Side-chain changes in a nanobody designed against ribosomal protein bS6

The target was the small ribosomal subunit protein bS6: MRHYEIVFMVHPDQSEQVPSMIERYTGIVESNGGKVHRLEDWGRRQLAYPINKLIKAHYVLMNVECGKDELDELESLFRFNDAVIRNMVLGRDEAVTEPSPLARSQEKDEEEGGRTAEA

The starting binder was a 125-residue nanobody: DVQLVESGGGLVNPGGSLRLSCAASGRTFTIVVMGWFRQAPGKEREFVVAITLSGSKKDAVSLEGRFTISRDNAKNTVYLQINSLRPEDTAVYYCASSRIYGPELVERPSGYEYWGQGTLVTVSS

Residues are numbered sequentially along each chain, not by an antibody scheme. The site spanned a helical stretch of the target from S15 to E30, a strand from V36 to D41, nearby H58, and P99, A103 and Q106 toward the C-terminus. The binder's CDR1 and CDR2 loops covered the helical side, while CDR3 ran along the strand. All structures and effects on binding described here came from computer prediction, not laboratory tests. Each mutant was made from, and compared with, the best design so far, called the template.

The first mutant carried L105M, replacing a CDR3 leucine that rested against the target's P99. Once methionine was in the sequence, predicted affinity was lower, and the template stayed. M105 still reached that proline, so the contacts alone did not explain the loss.

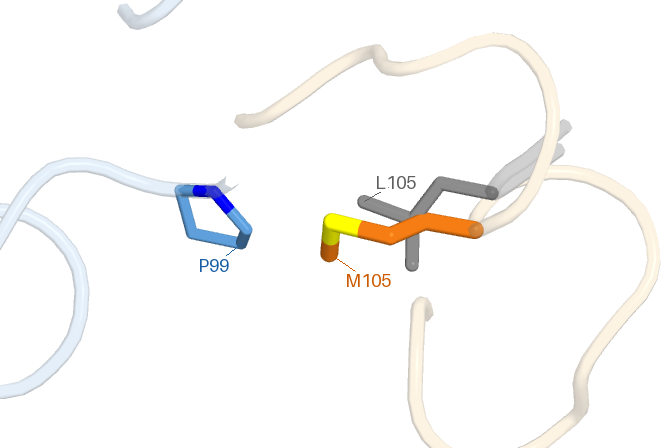
L105M beside target P99, with the old side chain in gray, the new one in orange and the target in blue. Only one of the repeated predictions is pictured each time, with dashes for its possible hydrogen bonds; the discussion ignores those that don't recur across predictions.

R27N, F29D and L53V came together. In CDR1, R27 had grazed the target's E110, and F29 had lain against its S15, E16, P19 and H58. In CDR2, L53 had covered the target's P19, I22 and E23. The combination was expected to weaken binding greatly and was discarded. No reliable bound structure emerged. Aspartate near the target's E16 and reduced nonpolar cover over its P19 were plausible causes, but could not be separated.

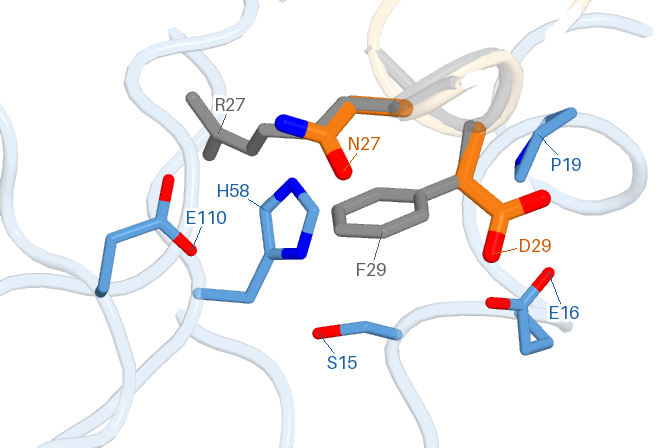
F29D and R27N overlaid on the template's pose, with target S15, E16, P19, H58 and E110.

R99K changed a CDR3 arginine that leaned on the target's D41, shared a backbone hydrogen bond with it, and also hydrogen-bonded to its Q106. In silico, affinity declined sharply, and arginine was kept. The mutant could not be placed with confidence. Lysine retains the charge but lacks the broad guanidinium group, which may have mattered in this template.

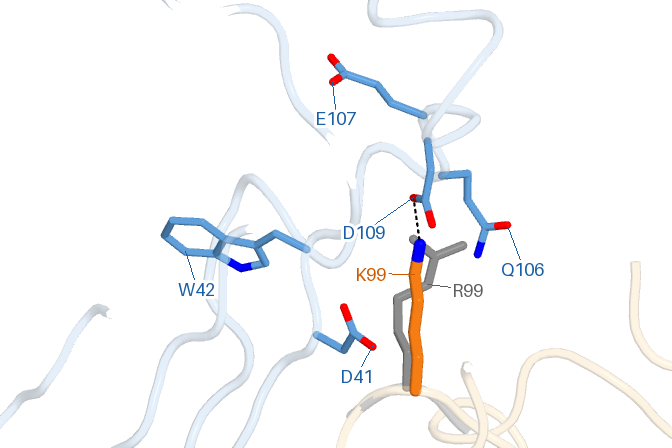
R99K with target D41, W42, Q106, E107 and D109.

L105A shortened the leucine lying on the target's P99. Predicted affinity fell, and the substitution was dropped. Alanine made no lasting contact with the target, suggesting that the leucine's packing was useful in this pose.

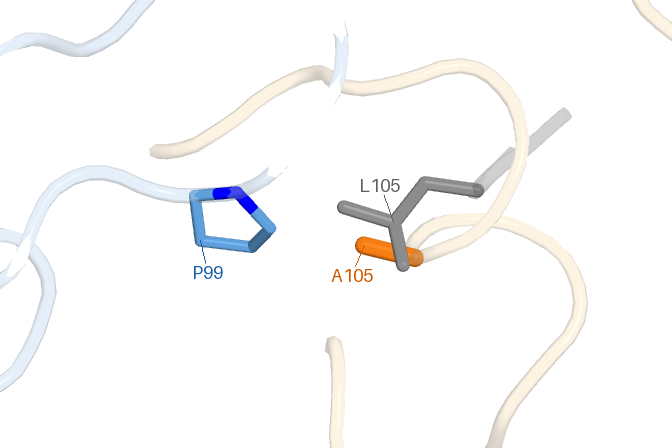
L105A beside target P99.

Y101W altered a CDR3 tyrosine that sat against the target's V36 and L39 and formed a backbone hydrogen bond with the latter. The substitution was expected to lower affinity severely and was not kept. The binder's position became uncertain, perhaps because the larger indole ring did not fit along the strand.

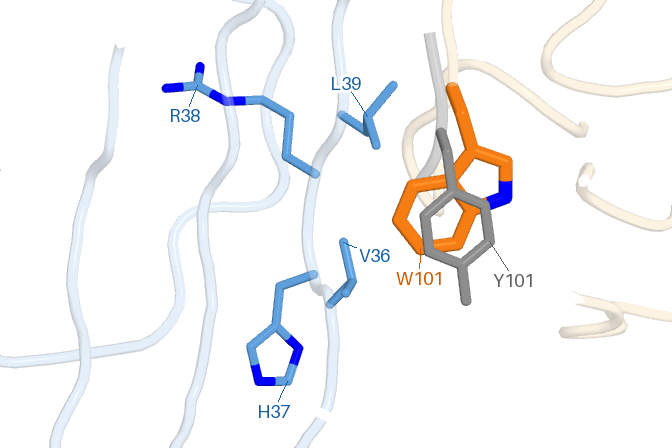
Y101W with target V36, H37, R38 and L39.

Y101F removed only the hydroxyl from that same ring on the target's V36 and L39. With phenylalanine in place, predicted affinity was far lower, and tyrosine stayed. No dependable pose was found. The hydroxyl appeared to matter, although the template's contacts did not show why.

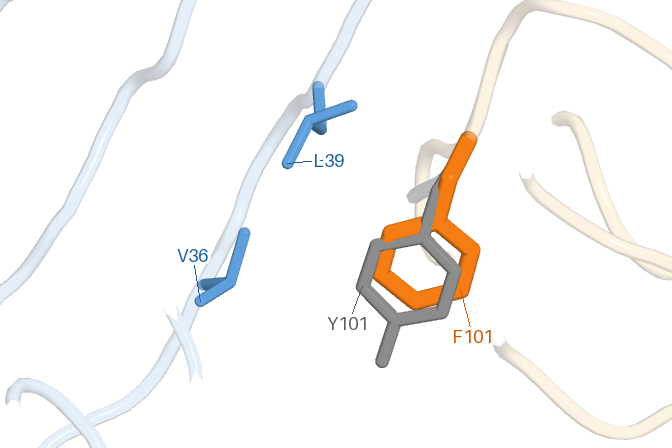
Y101F with target V36 and L39.

L53F put an aromatic ring where leucine had met the target's P19, I22 and E23. It was expected to weaken binding greatly and was set aside. The complex could not be modelled reliably. Both side chains are hydrophobic, so shape was the likelier problem, with a rigid ring fitting poorly against the helix.

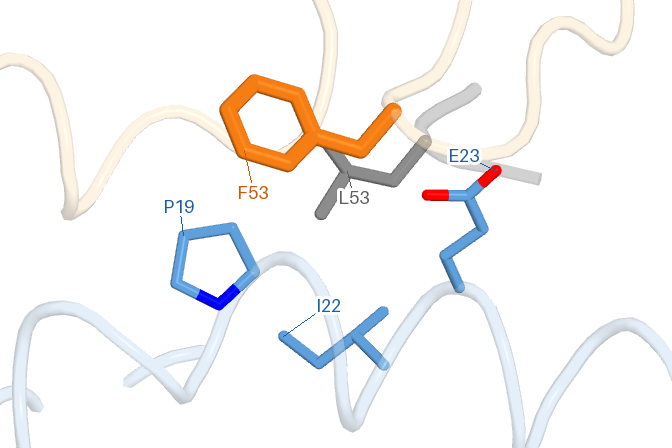
L53F with target P19, I22 and E23.

The next mutant combined V32I, I100T and P103R. V32 had touched the target's L39, I100 its E40 and A103, and P103 its H37. Computed affinity dropped far below the template's, and none was retained. No convincing pose remained. Crowding, lost nonpolar surface or a changed CDR3 shape could each have contributed.

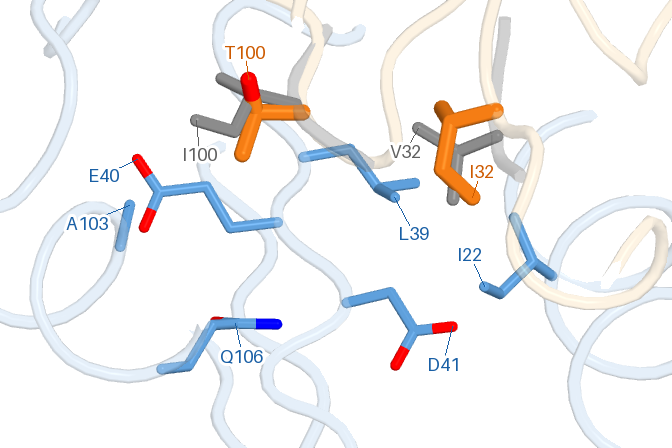
V32I and I100T with target I22, L39, E40, D41, A103 and Q106.

L53N, S54Y and Y101K were also tried jointly. L53 had packed against the target's helix and Y101 against its strand, while S54 had touched its T26 and hydrogen-bonded to its E30. Predicted affinity fell steeply, leaving the template in place. The binder had no settled position, possibly because both surfaces lost hydrophobic partners while a bulky ring replaced a small hydrogen-bonding group.

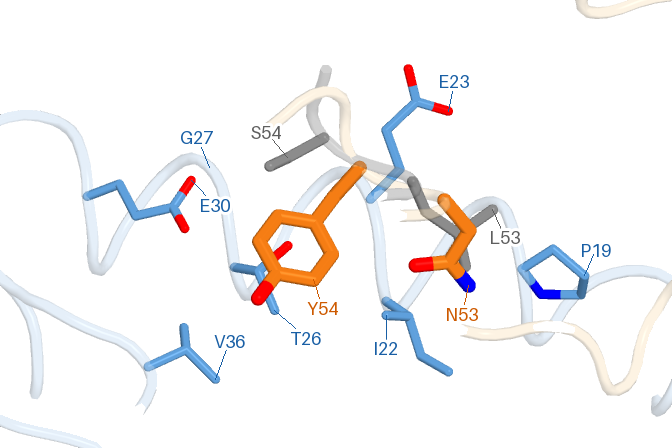
S54Y and L53N overlaid on the template's pose, with target P19, I22, E23, T26 and E30.

I100V trimmed a carbon from the isoleucine touching the target's E40 and A103. It was expected to raise affinity, and this mutant became the template. Valine kept the contact with E40 and gave up A103. The contacts offered no clear reason for the gain, although they suggested that reaching A103 was dispensable.

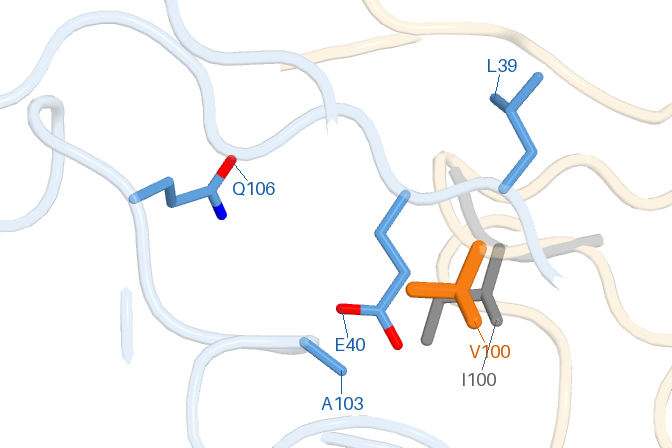
I100V with target L39, E40, A103 and Q106.

V100I then restored the isoleucine, alongside G102I and P103L. V100 had rested on the target's E40, G102 had barely brushed its H37, and P103 had lain against that histidine. With all three in the sequence, predicted affinity was higher, and they were carried forward. The pose shifted. I100 still met the target's E40, while I102 now packed against its R38, T97, E98 and P99. L103 touched the target's H37 and formed a backbone hydrogen bond with it. Elsewhere, binder T30 gained contact with target D41 and binder E104 with target T97, while F29 left the target's E16 and L105 largely left its P99.

Replacing glycine supplies a side chain to fill space, and replacing proline frees a backbone NH for hydrogen bonding. Both could have helped, but no substitution in this group was tested alone.

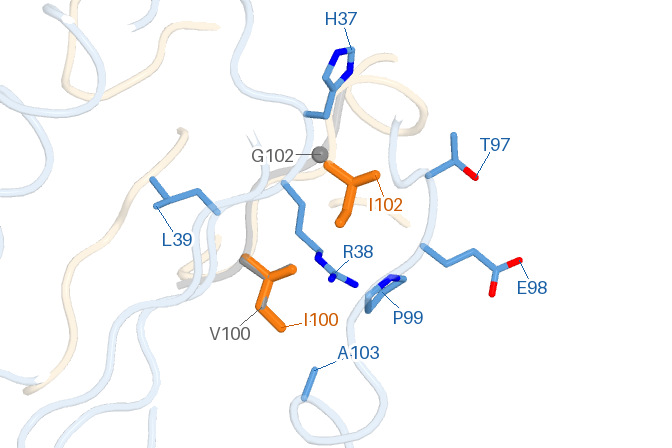
G102I and V100I with target H37, R38, L39, T97, E98, P99 and A103.

L105S replaced a leucine that now only skimmed the target's T97 and P99. It was expected to improve binding and joined the template. Serine made no persistent target contact. With I102 covering the target's P99, a small polar residue may have suited this position better than an underused hydrophobic one. The earlier L105A had instead removed packing that the old pose still used.

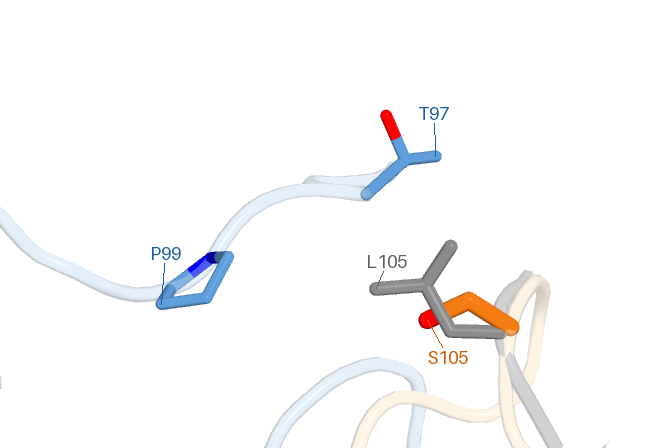
L105S with target T97 and P99.

Y101P replaced the tyrosine that still packed against the target's V36 and L39 and bonded to the L39 backbone. In silico, affinity declined drastically, and the template stood. No credible pose was obtained. Proline lacks both the aromatic ring and a backbone NH, so it probably disrupted packing and strand pairing together.

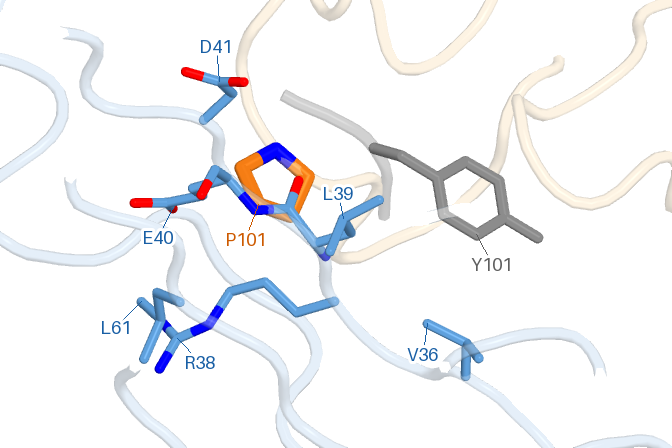
Y101P overlaid on the template's pose, with target V36, R38, L39, E40 and D41.

E104R reversed the charge of a CDR3 residue touching the target's T97. Predicted affinity held about steady, so glutamate was retained. Arginine made the same contact, suggesting that this spot accepted a long side chain of either charge.

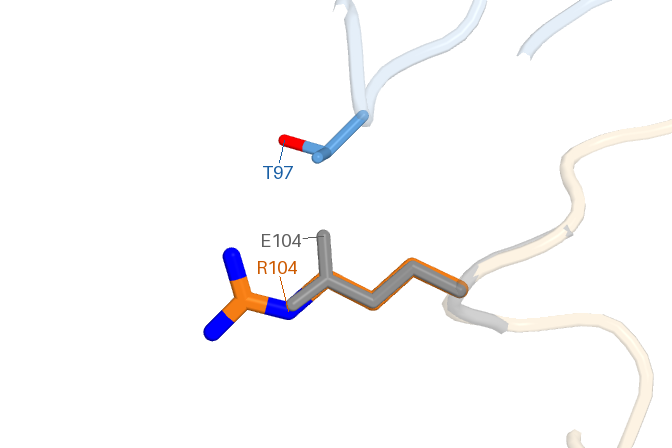
E104R beside target T97.

R99K was tried again, now that the arginine's only steady interaction was its backbone hydrogen bond with the target's D41. It was expected to leave affinity essentially intact, and the template was unchanged. Lysine preserved that bond and touched the target's Q106. The contrast with the earlier R99K suggested that the remodelled interface no longer depended on the guanidinium group.

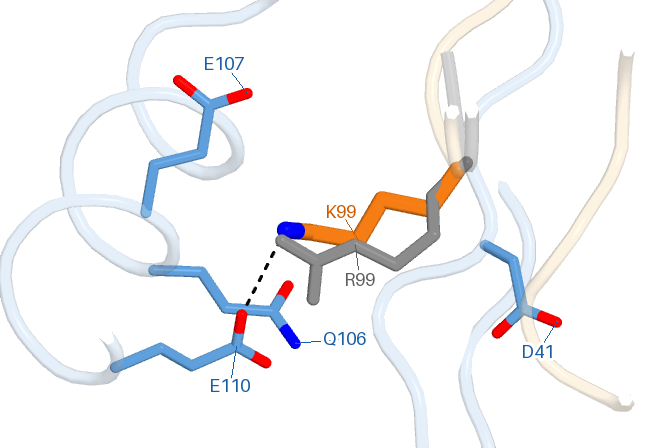
R99K with target D41, Q106, E107 and E110.

Y101K, this time alone, put a flexible, charged chain in place of the ring on the target's V36 and L39. With it, predicted affinity was far lower, and it was rejected. The backbone bond to L39 survived, but packing on both residues disappeared, and binder L53 lost the target's E23. Backbone pairing therefore seemed insufficient without the tyrosine side chain.

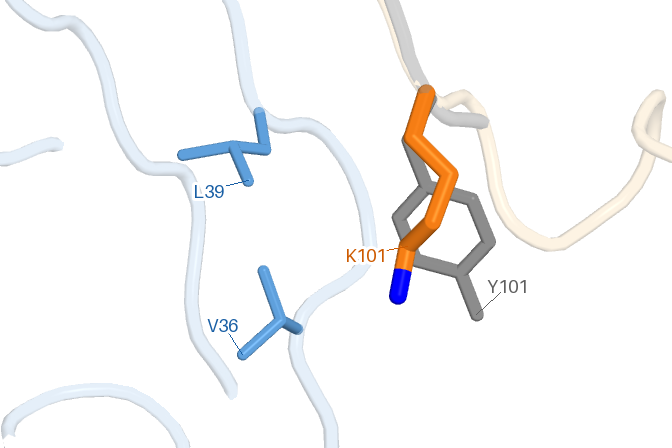
Y101K with target V36 and L39.

V32K, S56D and Y101T formed another combination. V32 had touched the target's L39, S56 had hydrogen-bonded to its E30, and Y101 had held its place on the strand. The set was expected to weaken binding greatly and was not adopted. No trustworthy pose resulted. Losing tyrosine might have sufficed, but lysine beside a leucine and aspartate beside a glutamate were also doubtful matches.

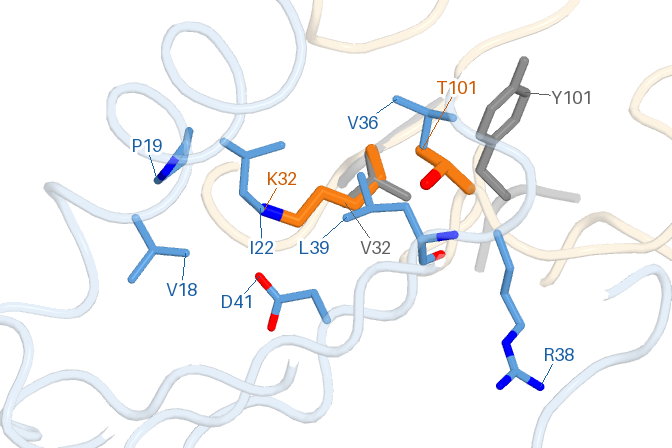
Y101T and V32K overlaid on the template's pose, with target P19, I22, V36, L39 and D41.

R99Y placed an aromatic residue at the position whose backbone bonded to the target's D41. Computed affinity fell far below the template's, and arginine stayed. The binder could not be positioned reliably. Since lysine had been tolerated in this template, the position probably needed flexibility or positive charge near the acidic target surface.

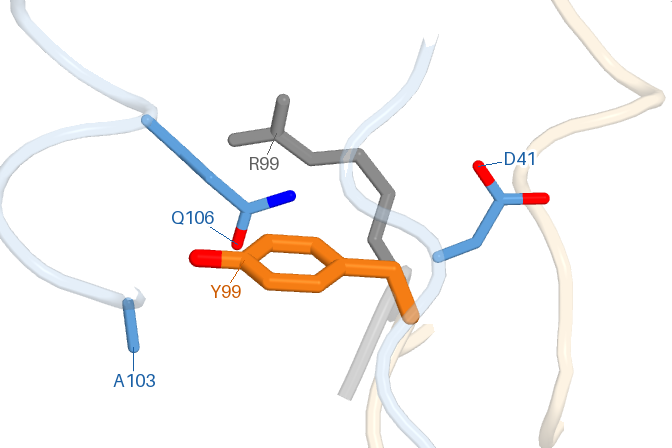
R99Y overlaid on the template's pose, with target D41, A103 and Q106.

The best design overall differed from the start by G102I, P103L and L105S, position 100 having returned to isoleucine. It was predicted to bind far better than the starting nanobody, with a confidently modelled interface.

Its sequence was: DVQLVESGGGLVNPGGSLRLSCAASGRTFTIVVMGWFRQAPGKEREFVVAITLSGSKKDAVSLEGRFTISRDNAKNTVYLQINSLRPEDTAVYYCASSRIYILESVERPSGYEYWGQGTLVTVSS

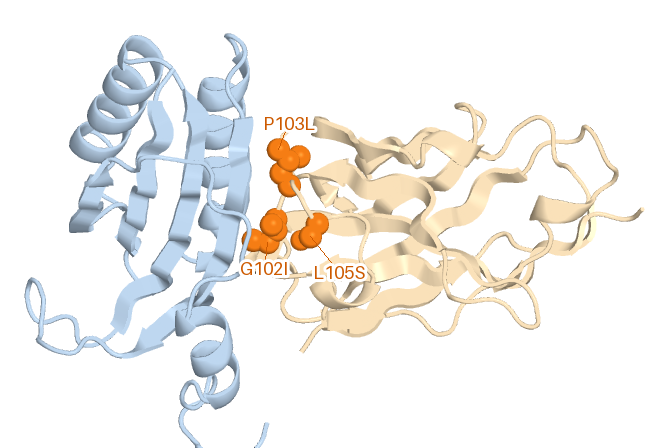
The final complex, with the target in pale blue, the binder in pale orange and side chains differing from the start as orange spheres.

Against bS6, the predictions favored a CDR3 whose backbone paired with the target's D41, L39 and H37 through binder positions 99, 101 and 103. Position 101 needed tyrosine over the target's V36 and L39, as every replacement tried fared badly. Position 99 favored arginine, with lysine acceptable only after the loop changed. I102 and L103, favored as a pair, covered the target's R38, T97 to P99, K35 and H37. With them present, serine was preferred to leucine at 105, and 104 accepted either charge. Isoleucine or valine at 100 reached the target's E40.

Beyond CDR3, the favored design kept F29 and L53 over the target's P19 and V32 against its L39. Polar contacts joined S54 and S56 to the target's E30 and framework N73 to its E23, and R27 formed a salt bridge with its E112. Of these binder residues, only L53 was tested singly. The predictions argued against phenylalanine at 53, tyrosine at 99 and any loss of Y101, and against assuming that a substitution would behave the same way after the pose had shifted.